The target was general odorant-binding protein 99a-like from the Bactrocera tyroni species complex.

Target sequence: MKLFIVILAVVALTYAEDEWMPKNVAELEVIVQECLKDFPLTKDQLQTFSSFEYPDEEPIRKYMLCTAKRVGFFTEHEGYHIDRVAKQCNVDLDEAEIVAVAEGCVDKNVEGSSADVWAYRIHKCVMASKLGERVKTYIQNFKEEANKL

Starting antibody Fv, numbered sequentially along each chain: VH: DVQLQESGPSLVKPSQTLSLTCSVTGDSITRGAWSWIRKFPGNRLEYMGYVLYADNTFYNPSLKSRISITRDTSKNQYYLDLNSVTTEDTATYYCANLNPDYWGQGTLVTVSA VL: DIVLTQSPATLSVTPGNSVSLSCRASQSVDFYVHWYQQKSHESPRLLIKYADTLESGIPSRFRGRGRGTRFRLSINSVETEDFGMYFCQQSFGRLMTFGGGTKLEIK

All structures and binding effects described here were predicted by computation, and none was measured.

## Step 1: Light-chain 30 and 95

Light-chain D30F and L95F together ranked worse than the starting design, which remained the template. Asp30 in CDR-L1 had hydrogen-bonded to target Asn90, while Leu95 in CDR-L3 only grazed target Leu149. A phenylalanine side chain cannot make that bond, but the variant could not be placed reliably on the target, so its contacts were unknown.

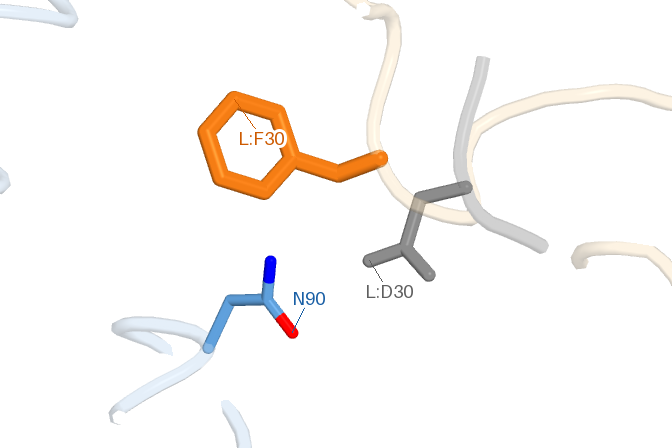
Light-chain D30F near target Asn90, with the old side chain in gray, the new one in orange and target residues in blue. Each close-up shows one of several predicted models, with close polar atoms joined by dashes; some don't hold up in repeat predictions, and the text doesn't count them.

## Step 2: Heavy-chain 58

With heavy-chain F58L, the modelled interaction got weaker, and the swap was dropped. Phe58 in CDR-H2 had rested against Leu149, the target's last residue, whereas leucine hardly reached it. Both side chains are hydrophobic, so the aromatic ring's size and reach probably mattered.

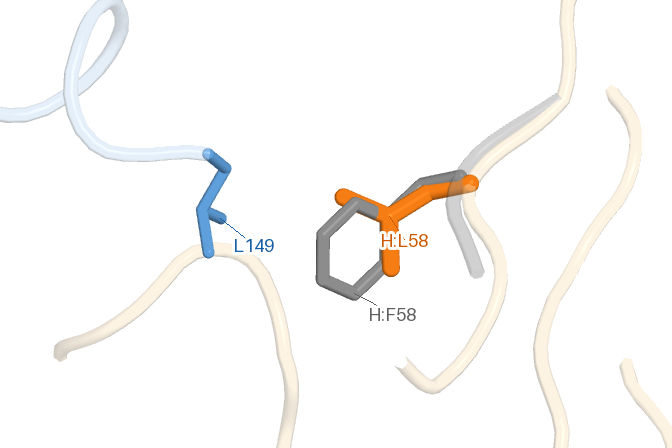
Heavy-chain F58L beside target Leu149.

## Step 3: Heavy-chain 58 and light-chain 95

Heavy-chain F58Y with light-chain L95P ranked far worse and was discarded. Both original residues lay by target Leu149, and the variant had no dependable binding geometry. Tyrosine adds a polar hydroxyl and proline restricts the backbone, so either could have disturbed this nonpolar contact.

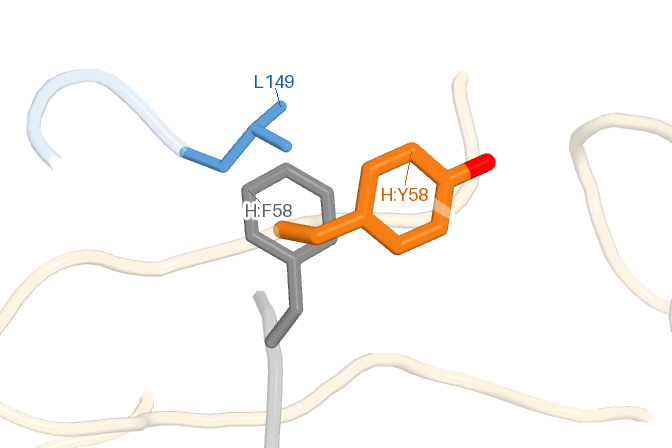
Heavy-chain F58Y near target Leu149.

## Step 4: Light-chain 95

On its own, light-chain L95F was computed to be strongly unfavorable, and leucine stayed. Leu95 had made only glancing contact with target Leu149, yet phenylalanine left the complex without a credible pose. All three variants that replaced this leucine fared poorly, perhaps because it supported the shape of CDR-L3.

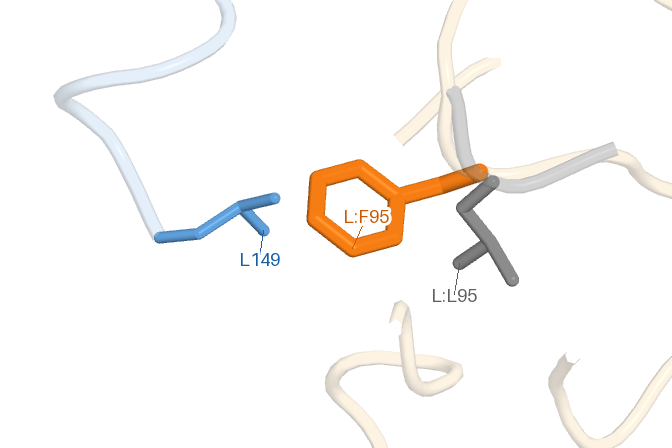
Light-chain L95F near target Leu149.

## Step 5: Light-chain 30 and 31

The light-chain pair D30L and F31E ranked far worse, leaving the template unchanged. Asp30 had bonded to target Asn90, and Phe31 had lain against target Pro22. No trustworthy pose emerged. Glutamate is a poor partner for a nonpolar proline ring, although losing the aspartate may also have contributed.

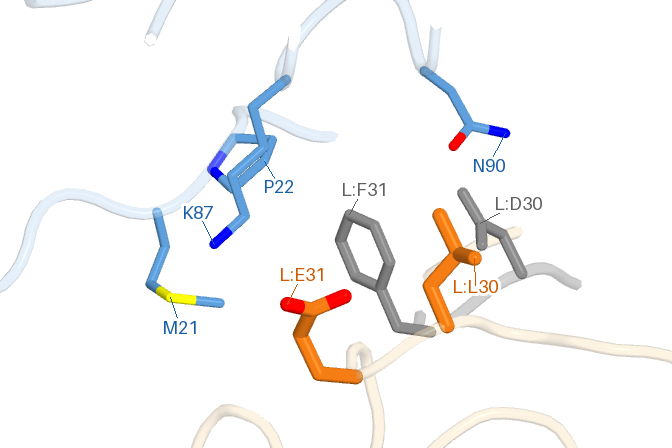
Light-chain F31E and D30L with target Met21, Pro22, Lys87 and Asn90.

## Step 6: Heavy-chain 53 and light-chain 32

Combining heavy-chain Y53P with light-chain Y32N made the modelled interaction much weaker, and the pair was rejected. Tyr53 in CDR-H2 had covered target Gln33, Glu34 and Lys37. Tyr32 in CDR-L1 had hydrogen-bonded to the backbone of target Lys23 and leaned on Asn24. Two large rings went at once, and the variant's placement was too uncertain to show which mattered.

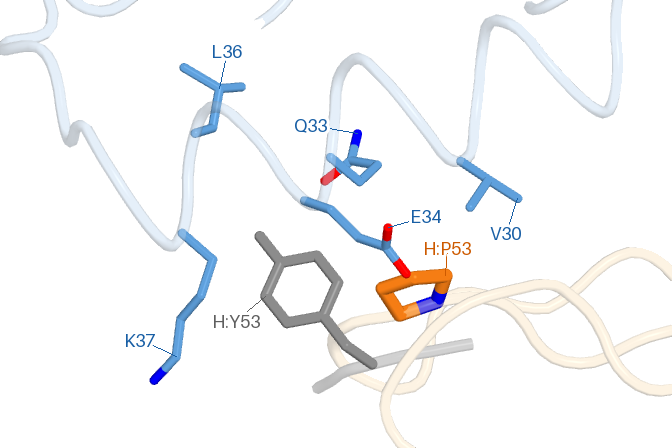
Heavy-chain Y53P, laid onto the template's pose, with target Val30, Gln33, Glu34, Leu36 and Lys37.

## Step 7: Heavy-chain 53 and 100

Heavy-chain Y53P with P100L ranked better and became the template. Pro53 kept contact with Gln33 and Glu34 on the target helix but not with Lys37. Position 100 in CDR-H3 had no lasting target contact before or after. Light-chain Asp30 and Arg67 lost their hydrogen bonds to target Asn90, and light-chain Tyr50 lost its bond to the target's Pro22 backbone.

These contacts did not explain the gain, which may have come from loop shape. Since proline was acceptable here, light-chain Y32N became the likelier culprit in step 6.

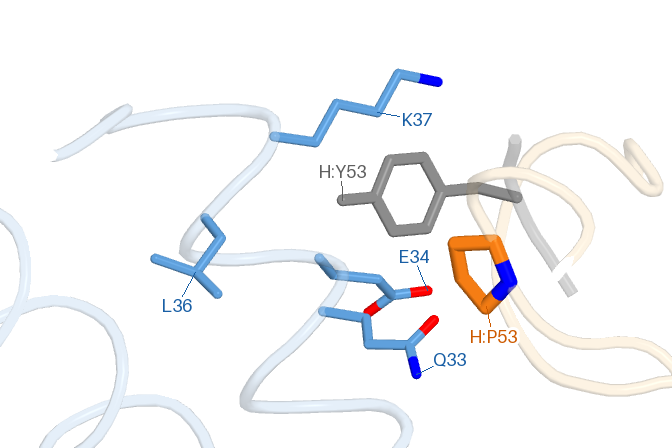
Heavy-chain Y53P beside target Gln33, Glu34, Leu36 and Lys37.

## Step 8: Heavy-chain 30 and 54

Heavy-chain T30S and A54L were computed to be favorable together, and both were carried forward. Thr30 in CDR-H1 had only brushed target Lys37, whereas Ser30 reached it with a backbone hydrogen bond. Ala54 in CDR-H2 had made no stable contact. Leu54 formed a backbone hydrogen bond to target Gln33 and nestled against Gln33, Leu36 and Lys37.

Heavy-chain Pro53 also gained target Val30, while light-chain Tyr32 lost its hold on Lys23 and light-chain Arg94 on Leu149. Fuller coverage of the helix plausibly outweighed these losses, though neither swap was tested alone.

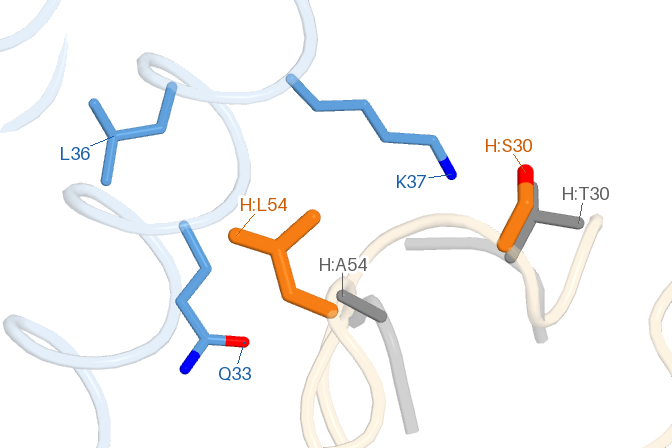
Heavy-chain A54L and T30S with target Gln33, Leu36 and Lys37.

## Step 9: Light-chain 31 and 96

Light-chain F31E with M96Y ranked far worse and was set aside. In the template, Phe31 sat against target Met21, and Met96 in CDR-L3 lightly touched target Asn24 and Ala26. The variant gave no convincing pose. Both designs with Glu31 had done badly, suggesting that charge did not suit this nonpolar patch, but each carried another swap.

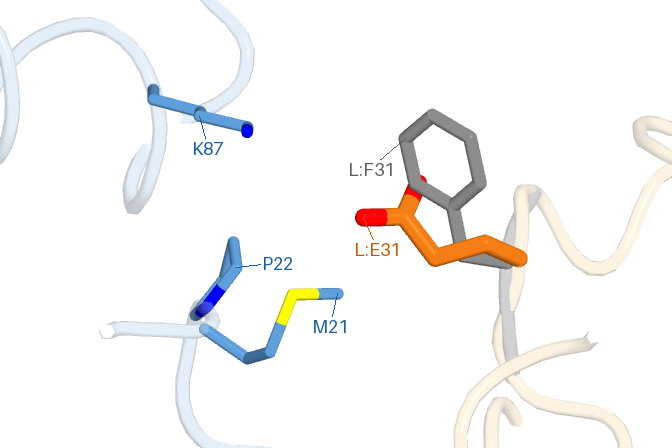
Light-chain F31E, laid onto the template's pose, with target Met21, Pro22 and Lys87.

## Step 10: Heavy-chain 57 and light-chain 50

The modelled interaction got stronger with heavy-chain T57A and light-chain Y50N, and this design became the template. Neither residue at position 57 engaged the target steadily. In CDR-L2, Tyr50 had contacted target Met21 and hydrogen-bonded to Glu27, while the smaller Asn50 kept only Met21. Heavy-chain Leu52 and Asn56 also lost packing against target Val30 and Gln33, respectively. With contacts only lost, the reason for the gain was unclear.

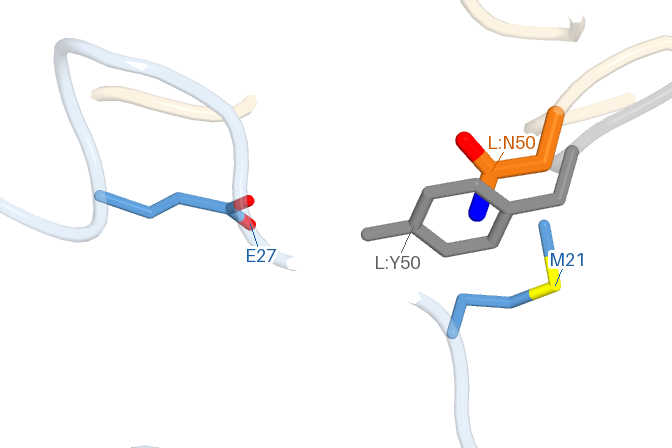
Light-chain Y50N with target Met21 and Glu27.

## Step 11: Light-chain 94

The single swap light-chain R94L ranked better and was kept. Arg94 in CDR-L3 had formed a salt bridge with target Glu29, hydrogen-bonded to the Ala146 backbone and touched Val25, Ala146 and Leu149. Leucine gave up the polar bonds and settled among target Val25, Ala26 and Leu149. Heavy-chain Leu52 shifted from target Gln33 to Leu149, and heavy-chain Asn99 gained packing against Glu27.

The site apparently suited a well-fitting hydrophobic side chain. An exposed salt bridge often contributes little, because both charges must shed water to form it.

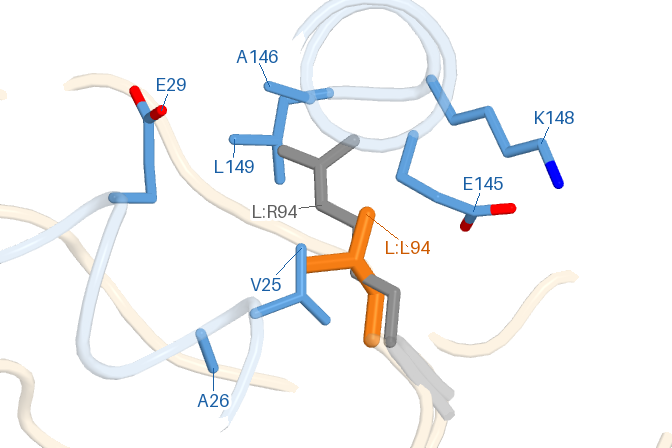
Light-chain R94L among target Val25, Ala26, Glu29, Glu145, Ala146, Lys148 and Leu149.

## Step 12: Heavy-chain 32 and light-chain 94

Heavy-chain G32Y paired with light-chain L94I was computed to be unfavorable, so the template stood. Tyr32 in CDR-H1 kept glycine's backbone hydrogen bond to target Glu34 and added nothing, while heavy-chain Arg31 lost its packing there. Ile94 retained target Leu149 but lost Val25 and Ala26. Isoleucine branches closer to the backbone than leucine and may have fitted less well, though the tyrosine could share the blame.

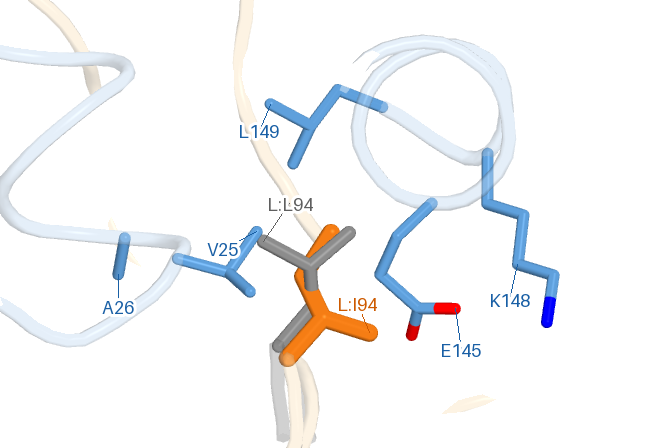
Light-chain L94I with target Val25, Ala26, Glu145, Lys148 and Leu149.

## Step 13: Heavy-chain 53

Heavy-chain P53A weakened the modelled interaction, and proline was retained. Alanine still met target Gln33 and Glu34 but no longer reached Val30. Heavy-chain Leu52 moved from target Leu149 to Val30 and Gln33, heavy-chain Leu54 gained Leu36, and heavy-chain Asn99 lost its hydrogen bond and packing with Glu27. Proline's ring probably both filled space against the helix and held CDR-H2 in a useful shape.

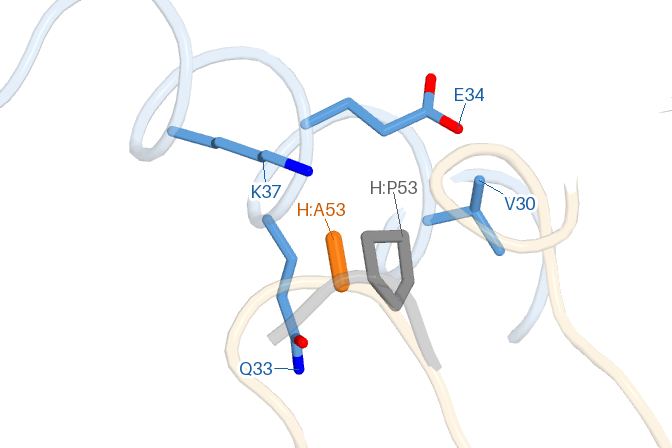
Heavy-chain P53A against target Val30, Gln33, Glu34 and Lys37.

## Step 14: Light-chain 31 and 94

Light-chain F31Q with L94R ranked worse and was not adopted. Phe31 had covered target Met21 and Pro22, whereas glutamine merely skimmed Met21. Arg94 restored the salt bridge to target Glu29 and bonded to the backbones of Ala146 and Lys148, but lost Ala26 and Leu149. Heavy-chain Tyr50 also gained a hydrogen bond to Glu29. The added polar bonds seemingly failed to repay the lost hydrophobic contact, in keeping with step 11.

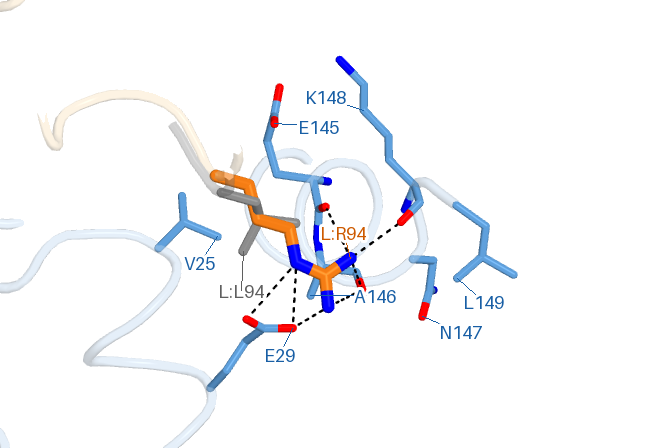
Light-chain L94R with target Val25, Glu29, Glu145, Ala146, Asn147, Lys148 and Leu149.

## Step 15: Heavy-chain 53 and light-chain 32

For heavy-chain P53Y with light-chain Y32L, the modelled interaction got much weaker, and neither swap was kept. Pro53 had fitted against target Val30, Gln33 and Glu34. In this template, Tyr32 again bonded to the target's Lys23 backbone and lay along Lys23 and Asn24. The variant could not be positioned with confidence. Since tyrosine at 53 had been compatible with the starting pose, losing light-chain Tyr32 seemed the likelier cause, as in step 6.

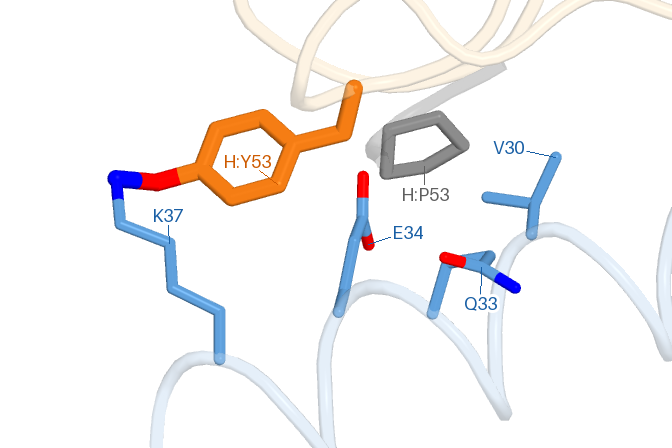
Heavy-chain P53Y near target Val30, Gln33, Glu34 and Lys37.

## Step 16: Heavy-chain 32 and 53

Heavy-chain G32H and P53E ranked far worse and were rejected. His32 preserved the backbone hydrogen bond to target Glu34. Glu53 gained a salt bridge with target Lys37, but lost Val30 and brought its negative charge close to Glu34. Heavy-chain Leu54 lost its hold on target Gln33, and heavy-chain Leu52 left Leu149 for Val30 and Gln33. Charge repulsion, the loss of proline's rigidity and added bulk at 32 could each have contributed.

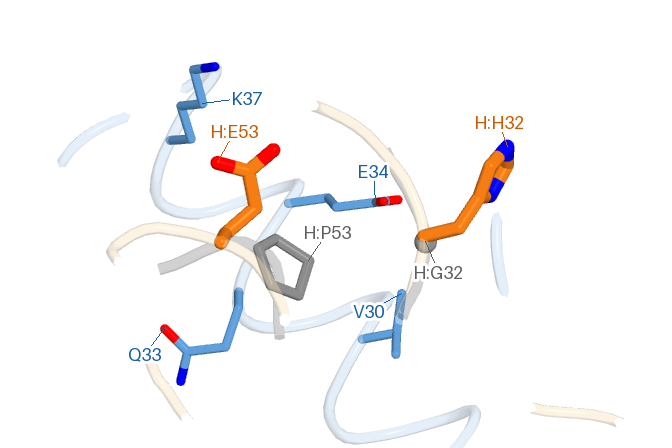
Heavy-chain P53E and G32H with target Val30, Gln33, Glu34 and Lys37.

## The final design and what the target wants

The best design was the template from step 11, which ranked far better than the start and had a confidently predicted interface. It carried heavy-chain T30S, Y53P, A54L, T57A and P100L, plus light-chain Y50N and R94L.

Final sequence: VH: DVQLQESGPSLVKPSQTLSLTCSVTGDSISRGAWSWIRKFPGNRLEYMGYVLPLDNAFYNPSLKSRISITRDTSKNQYYLDLNSVTTEDTATYYCANLNLDYWGQGTLVTVSA VL: DIVLTQSPATLSVTPGNSVSLSCRASQSVDFYVHWYQQKSHESPRLLIKNADTLESGIPSRFRGRGRGTRFRLSINSVETEDFGMYFCQQSFGLLMTFGGGTKLEIK

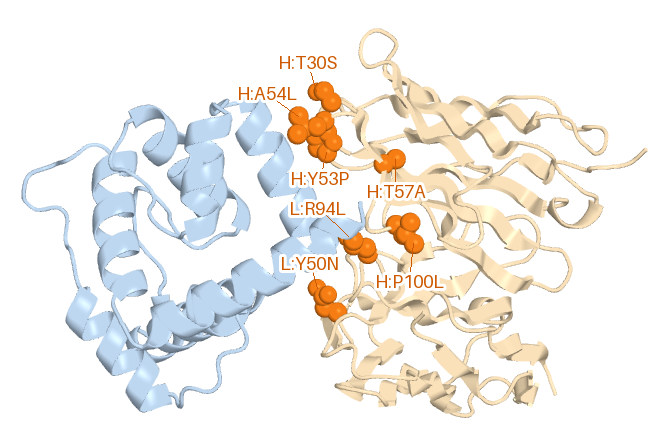
The final complex, with the target in pale blue, the binder in pale orange and the side chains that differ from the start as orange spheres.

Along the target helix, the predictions favored compact, rigid heavy-chain Pro53 against Val30, Gln33 and Glu34, with hydrophobic Leu54 beside it on Gln33 and Lys37. Heavy-chain Gly32 bonded to Glu34 through its backbone, and neither variant with a larger residue there improved. Heavy-chain Arg31 paired with target Asp38, Asn56 bonded to Gln33, Leu98 covered Ala26 and Glu27, and Asn99 bonded to Glu27, though these four were never varied.

Around target Val25, Ala26 and Leu149, the predictions favored nonpolar side chains of the proper shape: light-chain Leu94 and heavy-chain Phe58, joined by heavy-chain Leu52. On the target loop from Met21 to Asn24, they favored keeping the aromatic light-chain Phe31 and Tyr32, although these were only ever replaced alongside other swaps. Light-chain Asn50 and Ser91 completed that contact.

The predictions argued against phenylalanine at light-chain 95, leucine at heavy-chain 58 and alanine at heavy-chain 53, and less directly against glutamate at light-chain 31 or heavy-chain 53. They also disfavored giving up close hydrophobic packing at light-chain 94 for a salt bridge.